The starting design is an antibody Fv modelled against the bacterial co-chaperonin GroES. Its heavy and light chains are marked HC and LC, and numbering runs sequentially along each chain.

Target sequence: MEIKPLGDRVLLKPMEEEEKTKSGIVIPDTAKEKPQKGKVLAVGTGRTLDNGTRVPLEVQVGDIVVFSKYAGTEVKVDGEEYLIVSERDILAVVGHEN

Starting design: VH: DVQLQESGPGLVKPSQSLSLTCSVTGYSIASIYFWNWIRQFPGNKLEWMGYIPLFDSTSYNPSLKNRVSITRDTSKNQFFLKLNSVTAEDTARYYCTRTGIKTSYWGQGTLVTVSA VL: DIVMTQSQKFMSTSVGDRVSITCKASQNVDLELAWYQQKPGQSPKLLIYSASRRYTGVPDRFTGSGSGTDFTLTINNMKSEDLADYFCQQDYGKRNTFGAGTKLELK

The two are predicted to dock like this:
């Protein structure tokens, strides 16, 4: 299945962030929104402005990003779940500036 | 079932380019998976060379000093490795792979020897 | 670059033993760590993804643990078919890297 994000959208592989495995304690998150990390799999061609100018996205394929929890739409491929998010819901790029 | 098969010349002369083809059956390469080239040297060290994801935004191992390029032809369901300016240190078994979140499929590998 | 260090190149073991193979990353890779098994004449095969998740069909005697920089693959009740090379691999940043491998041998 081919998935092409449009405009300022980004296709992400969500990353697990479980810290309970060592302690054995399940941490309830029902009352909090926590940012998630994801790896960028594809990027759209950018946002088109009113004057026709295209503003490309600042994230690149392979980047690890922090994004708002519950942002975006889930897409399921072969039993694996991915997310499509808008660039504006991406809070930061992490771990790639060496 | 998904199958990946490497093909190309087994012997390449120094300073020439190495070119390999990965032929994929059972799944379209125009998908969200990463399509990689990985090589294994004598002595079993593995080196990731790069991948081609959706929409031709390739990523390469910087240690290969821009000698590597990975391309694809979705109409043939194939992707390709080109490695320029080879030396004897590029002698290795070359694998093509598909990786996802929970899966990793490998071809059987093809041995490439770089020798005068 | 993220350097993956498997400090033991060879490990001597016996059938029935509990074997632990370590892998250390030069910087944080969160849970983006895989383990591969390679038998002579074969391609590497995925055992563990996301540090601790077994790939389909992998026996439960294989367990992965760790996060951040320190990771362990444990084989409980080692069997003769488990004699192989074992590689860790990080997939955290734009560049994937592998450990140099650990070869399990009979004593």
């Amino acid at each position: 299945m081919e998935i092409k994000p449009l405009g300022d959208r980004v296709l992400l592989k969500p990353m697990e962030e479980e810290e309970k495995t060592k302690s054995g304690i399940v941490i309830p998150d029902t009352a909090k929104e926590k940012p998630q990390k994801g790896k960028v799999l594809a990027v759209g061609t950018g946002r088109t402005l009113d004057n026709g100018t295209r503003v490309p996205l600042e994230v690149q394929v392979g980047d690890i990003v922090v994004f708002s929890k519950y942002a975006g739409t889930e897409v399921k491929v072969d039993g694996e779940e991915y997310l499509i998010v808008s660039e504006r819901d991406i809070l930061a790029v992490v771990g790639h500036e060496n | 079932d998904v199958q990946l098969q490497e093909s190309g010349p087994g012997l390449v002369k120094p300073s020439q380019s190495l070119s390999l083809t990965c032929s994929v059956t059972g799944y379209s390469i125009a998908s969200i998976y990463f399509w990689n080239w990985i090589r294994q040297f004598p002595g079993n060290k593995l080196e990731w060379m790069g991948y081609i994801p959706l929409f031709d935004s390739t990523s390469y191992n910087p240690s290969l000093k821009n000698r590597v390029s990975i391309t694809r032809d979705t109409s043939k369901n194939q992707f390709f490795l080109k490695l320029n300016s080879v030396t004897a240190e590029d002698t290795a078994r070359y694998y093509c792979t598909r990786t996802g979140i929970k899966t990793s499929y490998w071809g059987q590998g093809t041995l490439v020897t770089v020798s005068a | 670059d993220i350097v993956m260090t498997q400090s033991q190149k060879f490990m001597s073991t016996s059938v029935g033993d509990r074997v632990s193979i370590t892998c250390k990353a030069s910087q944080n890779v969160d849970l983006e760590l895989a383990w591969y098994q390679q038998k002579p004449g074969q391609s590497p095969k995925l055992l563990i993804y996301s540090a601790s998740r077994r790939y389909t069909g992998v026996p439960d005697r294989f367990t992965g643990s760790g996060s951040g920089t320190d990771f362990t693959l444990t084989i409980n009740n080692m069997k003769s078919e488990d004699l192989a090379d074992y590689f860790c691999q990080q997939d955290y940043g734009k560049r994937n890297t592998f450990g140099a491998g650990t070869k399990l041998e009979l004593k």

The HC covers a largely hydrophobic strand surface: HC Ile32 lies against target Ile3, Leu11, Val77 and Tyr82, and HC Phe34 against target Leu41. Nearby, CDR-H3 hydrogen-bonds to target Glu80. The LC meets a more charged region, forming salt bridges with target Lys13, Glu16, Lys37 and Asp63. Every structure and effect described here comes from a computational prediction, not a measurement.

## Candidate 1

Problem: What does HC Lys102Tyr, in CDR-H3, do to the starting design?

Solution: Predicted affinity falls. The lysine lies against target Glu80 and hydrogen-bonds to it through the backbone. Tyrosine touches target Lys13 and Glu80 but loses that bond, and the one from LC Gly93 to target Lys39 also goes. A flexible, positive side chain probably suits this acidic spot better than a ring.

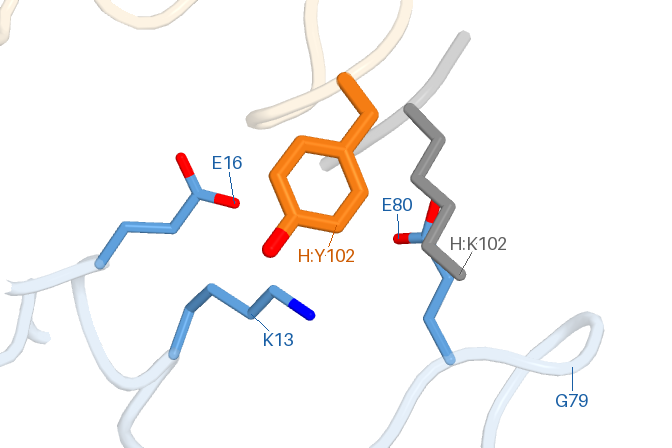
HC Lys102Tyr near target Lys13, Glu16, Gly79 and Glu80, with the old side chain gray, the new one orange and target residues blue. In every panel, a dashed line is a polar contact in that particular model; only those that persist from model to model count as bonds in the text.

## Candidate 2

Problem: LC Glu32Asp shortens an acidic side chain in CDR-L1. How does it fare?

Solution: It underperforms badly in silico. The glutamate forms a salt bridge with target Lys13 and rests against target Met15. Aspartate may be too short to do the same, but the complex cannot be modelled reliably, so that is only a guess.

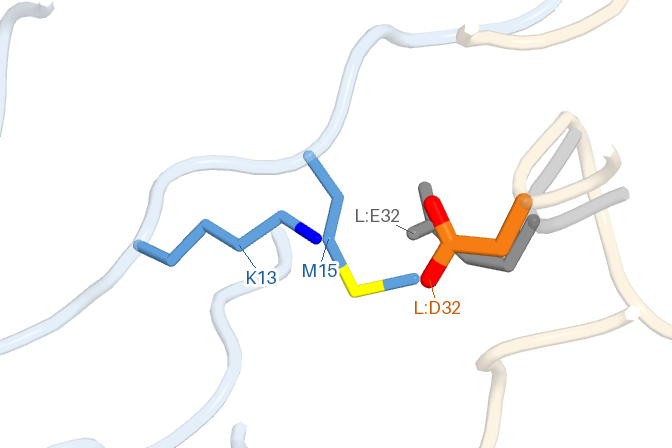
LC Glu32Asp with target Lys13 and Met15.

## Candidate 3

Problem: What follows from HC Ser31Leu in CDR-H1?

Solution: The predicted effect is negative. Serine only grazes target Met1, whereas leucine presses against target Met1 and Glu2. Other contacts shift: HC Tyr33 gains target Glu80, HC Phe55 gains target Glu2, and HC Pro53 leaves target Val61. The extra bulk may disturb how the loops sit.

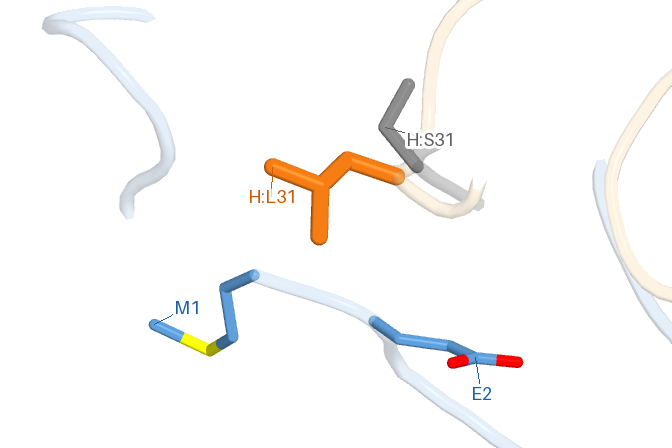
HC Ser31Leu beside target Met1 and Glu2.

## Candidate 4

Problem: HC Leu54Pro puts a rigid residue into CDR-H2. What happens?

Solution: Predicted affinity holds about level, and the mutation is not kept. Leucine brushes target Ile3, and proline brushes target Leu41. HC Asp56 replaces HC Ser57 against target Val61, and HC Phe55 reaches target Glu2. With so little contact at the mutated position, there seems little to lose.

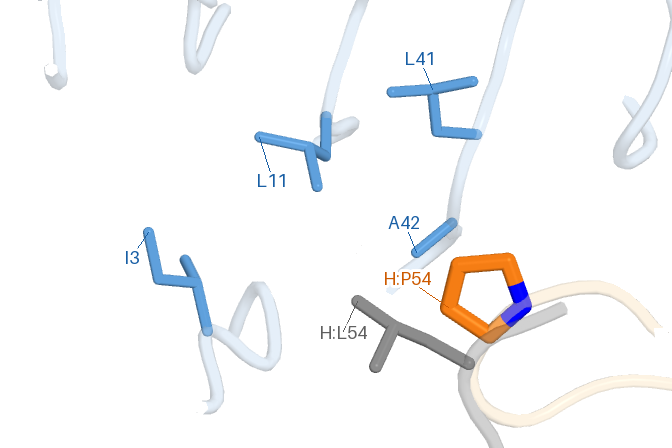
HC Leu54Pro with target Ile3, Leu11, Leu41 and Ala42.

## Candidate 5

Problem: How does removing a CDR-L3 charge with LC Lys94Gln affect the design?

Solution: The predicted effect is neutral. Lysine forms a salt bridge with target Asp63 and a hydrogen bond with target Gln60. Glutamine gives up both but hydrogen-bonds to target Asp63 and stays against target Gly62. An uncharged polar group apparently serves about as well.

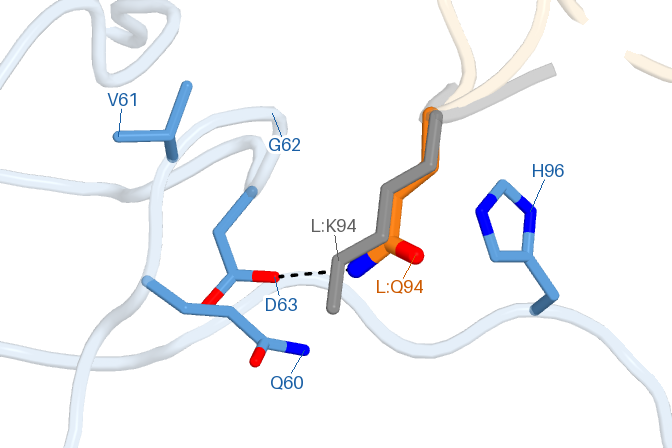
LC Lys94Gln near target Gln60, Gly62 and Asp63.

## Candidate 6

Problem: What is the effect of HC Ile101Thr in CDR-H3?

Solution: The candidate ties with the running best in silico and is set aside. Both residues contact target Lys13 and Tyr82 and make a backbone hydrogen bond to target Glu80. Threonine swaps nonpolar contact with that glutamate for a further hydrogen bond, seemingly an even trade.

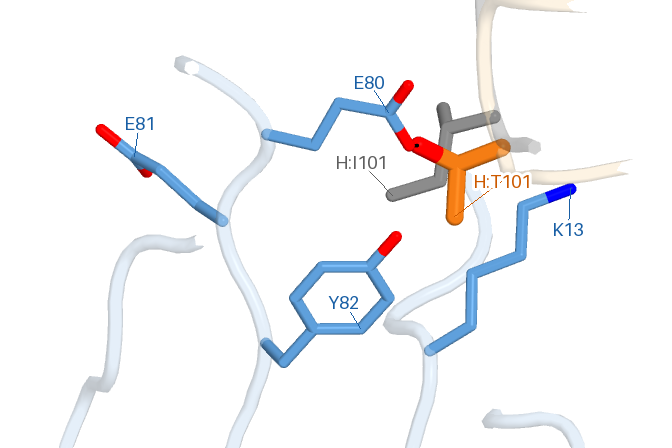
HC Ile101Thr among target Lys13, Glu80 and Tyr82.

## Candidate 7

Problem: What do HC Leu54Asn in CDR-H2 and HC Thr103Ser in CDR-H3 do together?

Solution: Predicted affinity rises, and both mutations enter the running best. Like the leucine, HC Asn54 makes only faint contact. HC Ser103 hydrogen-bonds to target Glu80, which threonine merely skimmed. HC Ile32 gains a backbone-to-backbone bond with target Met1 and HC Lys102 bonds to the backbone of target Gly79, while HC Pro53 leaves target Val61. The new hydrogen bonds plausibly explain the gain, but neither mutation can be credited alone.

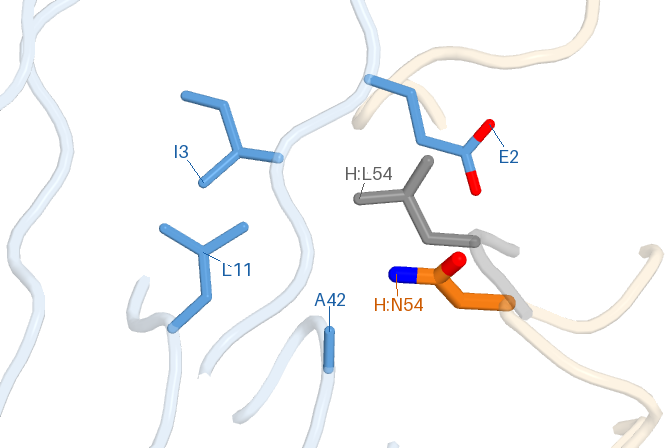
HC Leu54Asn with target Glu2, Ile3, Leu11 and Ala42.

## Candidate 8

Problem: LC Gly93Asp adds an acidic side chain to CDR-L3. What results?

Solution: Predicted affinity falls steeply. Glycine makes a backbone hydrogen bond to target Lys39, and the aspartate variant yields no trustworthy placement to compare with it. The close backbone approach may leave little room for a side chain.

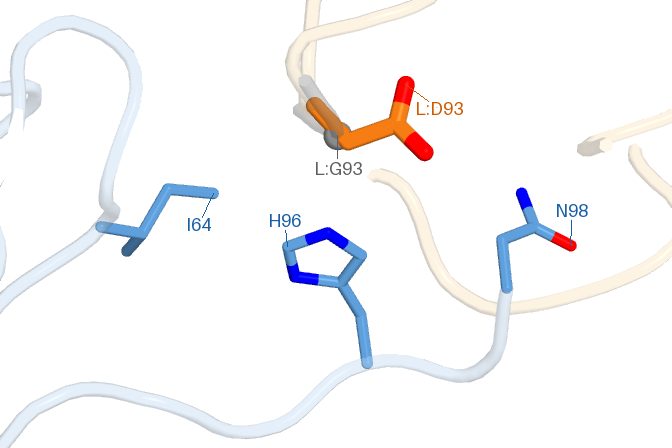
LC Gly93Asp with target Ile64, His96 and Asn98.

## Candidate 9

Problem: How does HC Pro53Leu, in CDR-H2, compare with the running best?

Solution: It outperforms it in silico and is carried forward. Proline has no consistent target contact by now, and leucine only lightly meets target Leu41. The clearer changes are nearby, where HC Ala30 and HC Phe55 gain backbone hydrogen bonds to target Met1 and Glu2, respectively. Removing proline's constraint may let the loops settle against the target's N-terminus.

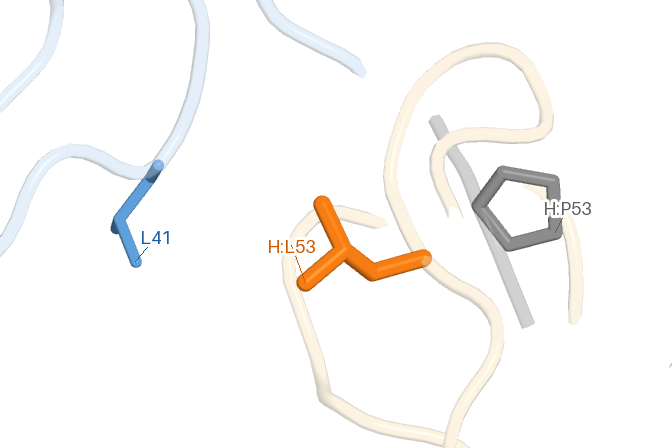
HC Pro53Leu beside target Leu41, with the old binder laid onto the new pose.

## Candidate 10

Problem: LC Tyr92Ser and LC Gly93Leu move bulk along CDR-L3. What is the outcome?

Solution: The predicted effect is negative. Tyrosine covers target Met15 and Ile64, while serine scarcely reaches target Lys39. Leucine contacts target Lys39, Val40, Leu41 and Gly62, but glycine's backbone bond is gone, as is the salt bridge from LC Glu32 to target Lys13. The new packing apparently fails to repay these losses, and either mutation could be responsible.

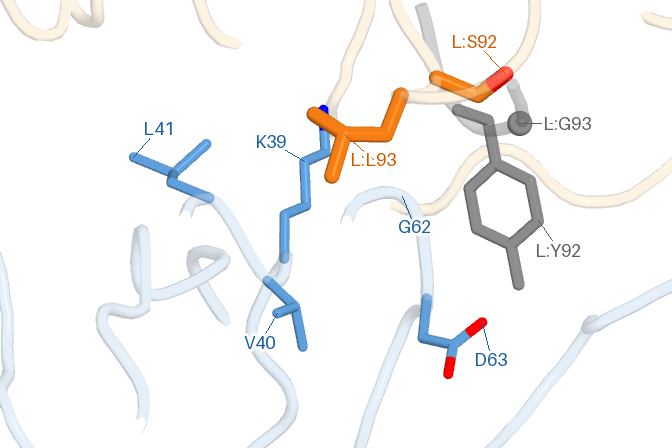
LC Tyr92Ser and LC Gly93Leu near target Lys39, Val40, Leu41 and Gly62, with the old binder laid onto the new pose.

## Candidate 11

Problem: What does LC Lys94Arg do in CDR-L3?

Solution: Predicted affinity is essentially unchanged, so lysine stays. Arginine keeps the salt bridge to target Asp63 and adds hydrogen bonds to target Gln60 and the backbone of target Val61. Together with the glutamine result, this suggests a tolerant position, perhaps because water competes for these bonds.

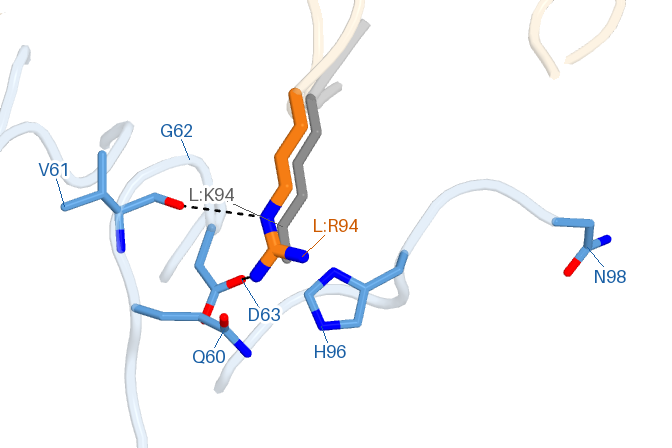
LC Lys94Arg near target Gln60, Val61, Gly62 and Asp63.

## Candidate 12

Problem: What happens when HC Phe55Leu in CDR-H2 accompanies LC Glu32Asp in CDR-L1?

Solution: The predicted effect is neutral, and neither is kept. HC Leu55 retains phenylalanine's contacts with target Glu2 and Lys4 but loses target Ile3, while HC Leu53 settles against target Leu41. LC Asp32 loses the salt bridge to target Lys13 and only skims target Met15. The contacts do not explain why a mutation so costly in Candidate 2 is tolerated here, but its effect evidently depends on the rest of the design.

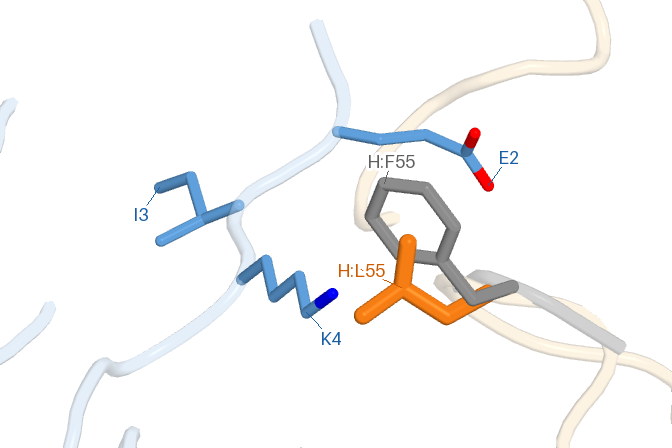
HC Phe55Leu with target Glu2, Ile3 and Lys4.

## Candidate 13

Problem: How does LC Leu31Glu, in CDR-L1, fare?

Solution: This candidate underperforms in silico. Leucine rests against target Glu16, whereas glutamate makes only glancing contact with target Glu16, Glu17 and Glu18. Lost packing and repulsion from this acidic stretch are likely causes.

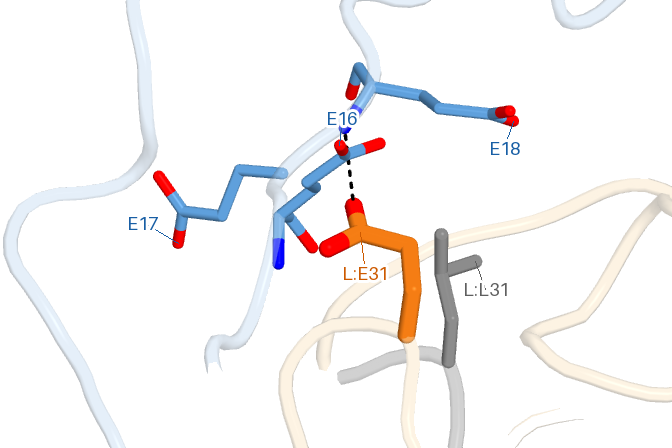
LC Leu31Glu beside target Glu16, Glu17 and Glu18.

## Candidate 14

Problem: HC Gly100Lys adds a long, positive side chain to CDR-H3. What follows?

Solution: The predicted effect is strongly negative. Glycine hardly meets target Glu80, while lysine lies against it and hydrogen-bonds to target Tyr82. However, HC Ala30 and HC Ile32 lose their backbone bonds to target Met1, HC Tyr33 loses its bond to target Asp78, and LC Asp30 comes close to the like-charged target Glu18. Making room for lysine appears to shift the whole binder.

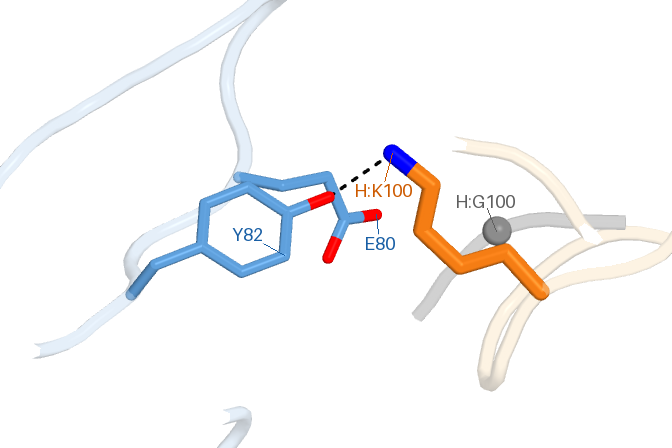
HC Gly100Lys with target Glu80 and Tyr82.

## Candidate 15

Problem: What does HC Ser31Trp do in CDR-H1?

Solution: Predicted affinity falls. Serine lightly touches target Met1 and Glu2. Tryptophan lies firmly against target Met1, and HC Tyr33 gains contact with target Glu80, but HC Ala30 and HC Ile32 lose their backbone bonds to that methionine. As with leucine, bulk here seems to disturb the loop's fit.

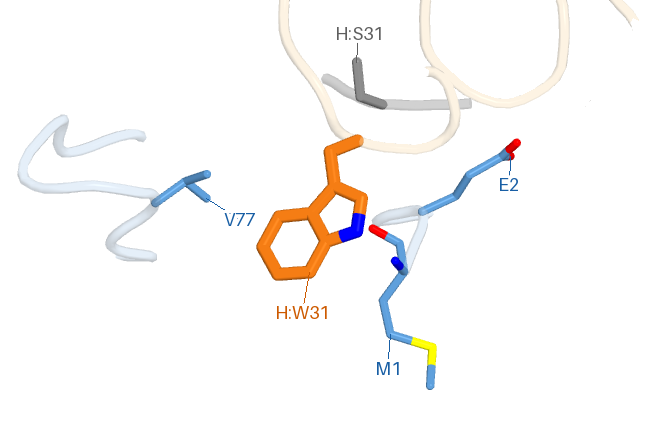
HC Ser31Trp near target Met1, Glu2 and Val77.

## Candidate 16

Problem: What is the joint effect of HC Ser31Asp in CDR-H1 and LC Glu32Leu in CDR-L1?

Solution: The pair underperforms by a wide margin in silico, and the modelled arrangement is too uncertain to interpret. HC Asp31 would bring a negative charge near target Glu2, which serine brushes, and LC Leu32 cannot form glutamate's salt bridge with target Lys13. Either or both may be at fault.

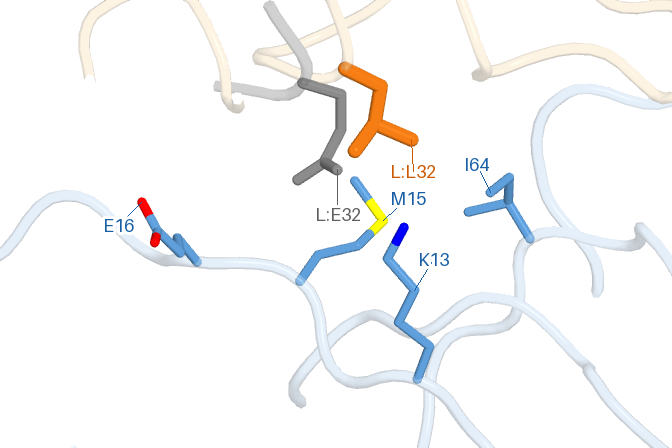
LC Glu32Leu with target Lys13, Met15, Glu16 and Ile64.

## Candidate 17

Problem: How does the smaller ring of HC Tyr33His affect CDR-H1?

Solution: Predicted affinity hardly moves, and tyrosine is retained. Tyrosine hydrogen-bonds to target Asp78, histidine to target Glu80. Target Asp78 also loses its bond with HC Tyr27 but gains a salt bridge with HC Arg98, and HC Ser103 adds a backbone bond to target Glu80. The acidic patch seems able to exchange partners at little cost.

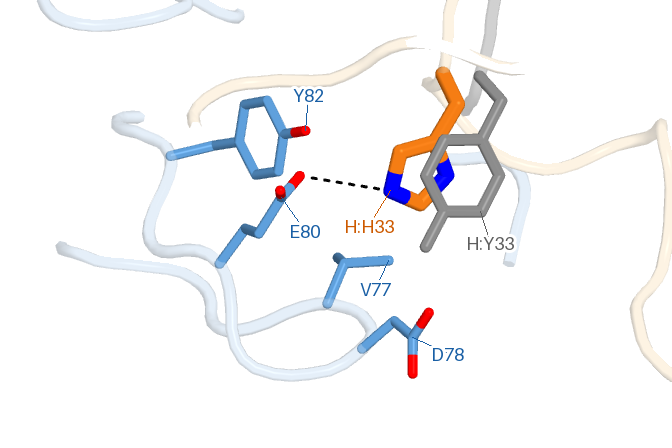
HC Tyr33His near target Val77, Asp78, Glu80 and Tyr82.

## Candidate 18

Problem: HC Asn54Leu restores the original residue in CDR-H2. What is the result?

Solution: Predicted affinity rises, making this the running best. Asparagine's hydrogen bond to the backbone of target Ile3 gives way to leucine's contact with target Glu2. HC Ile32 and HC Leu53 now sit against target Leu41, and HC Phe55 against target Ala42. This closer hydrophobic fit probably outweighs the lost bond and the loss of the salt bridge between LC Glu32 and target Lys13. Proline was neutral here earlier, so leucine's advantage may depend on the neighbouring HC Leu53.

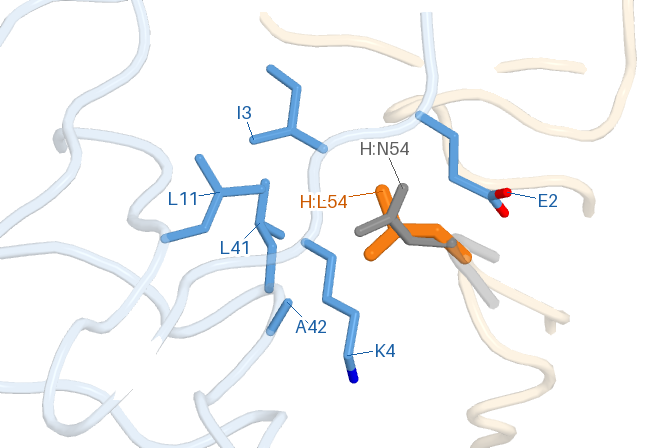
HC Asn54Leu with target Glu2, Ile3, Lys4, Leu41 and Ala42.

## The final design

Candidate 18 is the best overall: VH: DVQLQESGPGLVKPSQSLSLTCSVTGYSIASIYFWNWIRQFPGNKLEWMGYILLFDSTSYNPSLKNRVSITRDTSKNQFFLKLNSVTAEDTARYYCTRTGIKSSYWGQGTLVTVSA VL: DIVMTQSQKFMSTSVGDRVSITCKASQNVDLELAWYQQKPGQSPKLLIYSASRRYTGVPDRFTGSGSGTDFTLTINNMKSEDLADYFCQQDYGKRNTFGAGTKLELK

It differs from the start only by HC Pro53Leu and HC Thr103Ser, yet far outperforms it in silico. The predicted interface is moderately confident.

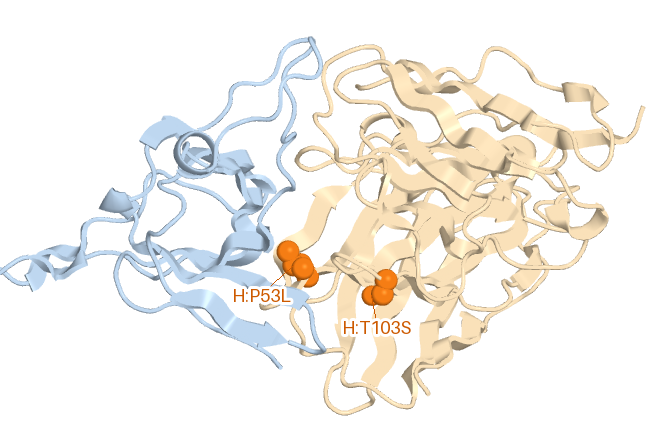
The whole final complex, with the target pale blue, the binder pale orange and side chains that differ from the start as orange spheres.

## What the target wants

The predictions favor hydrophobic side chains at HC 32, 34, 53 and 55, covering target Ile3, Leu11, Leu41, Ala42, Val77 and Tyr82, with leucine alongside at HC 54. They also favor a close backbone approach to target Met1, with a small serine at HC 31. Target Asp78 to Glu80 suits hydrogen-bonding partners, supplied by HC Tyr27, Tyr33, Lys102 and Ser103 and the backbone of HC Ile101.

On the LC, the favored design keeps Leu31 by the target's acidic loop, Tyr92 over target Met15 and Ile64, and Gly93 against target Lys39. LC Asp30, Arg53 and Asp91 complement target Lys37, Glu16 and Lys13, respectively. Glutamate is the safest choice at LC 32, although its salt bridge is not essential. LC 94 accepts lysine, arginine or glutamine, HC 33 accepts histidine, and HC 101 accepts threonine.

The predictions argue against bulk at HC 31, tyrosine at HC 102, an acid at LC 31, and replacing the glycines at HC 100 and LC 93. Added side-chain contact tends not to pay when it costs backbone hydrogen bonds.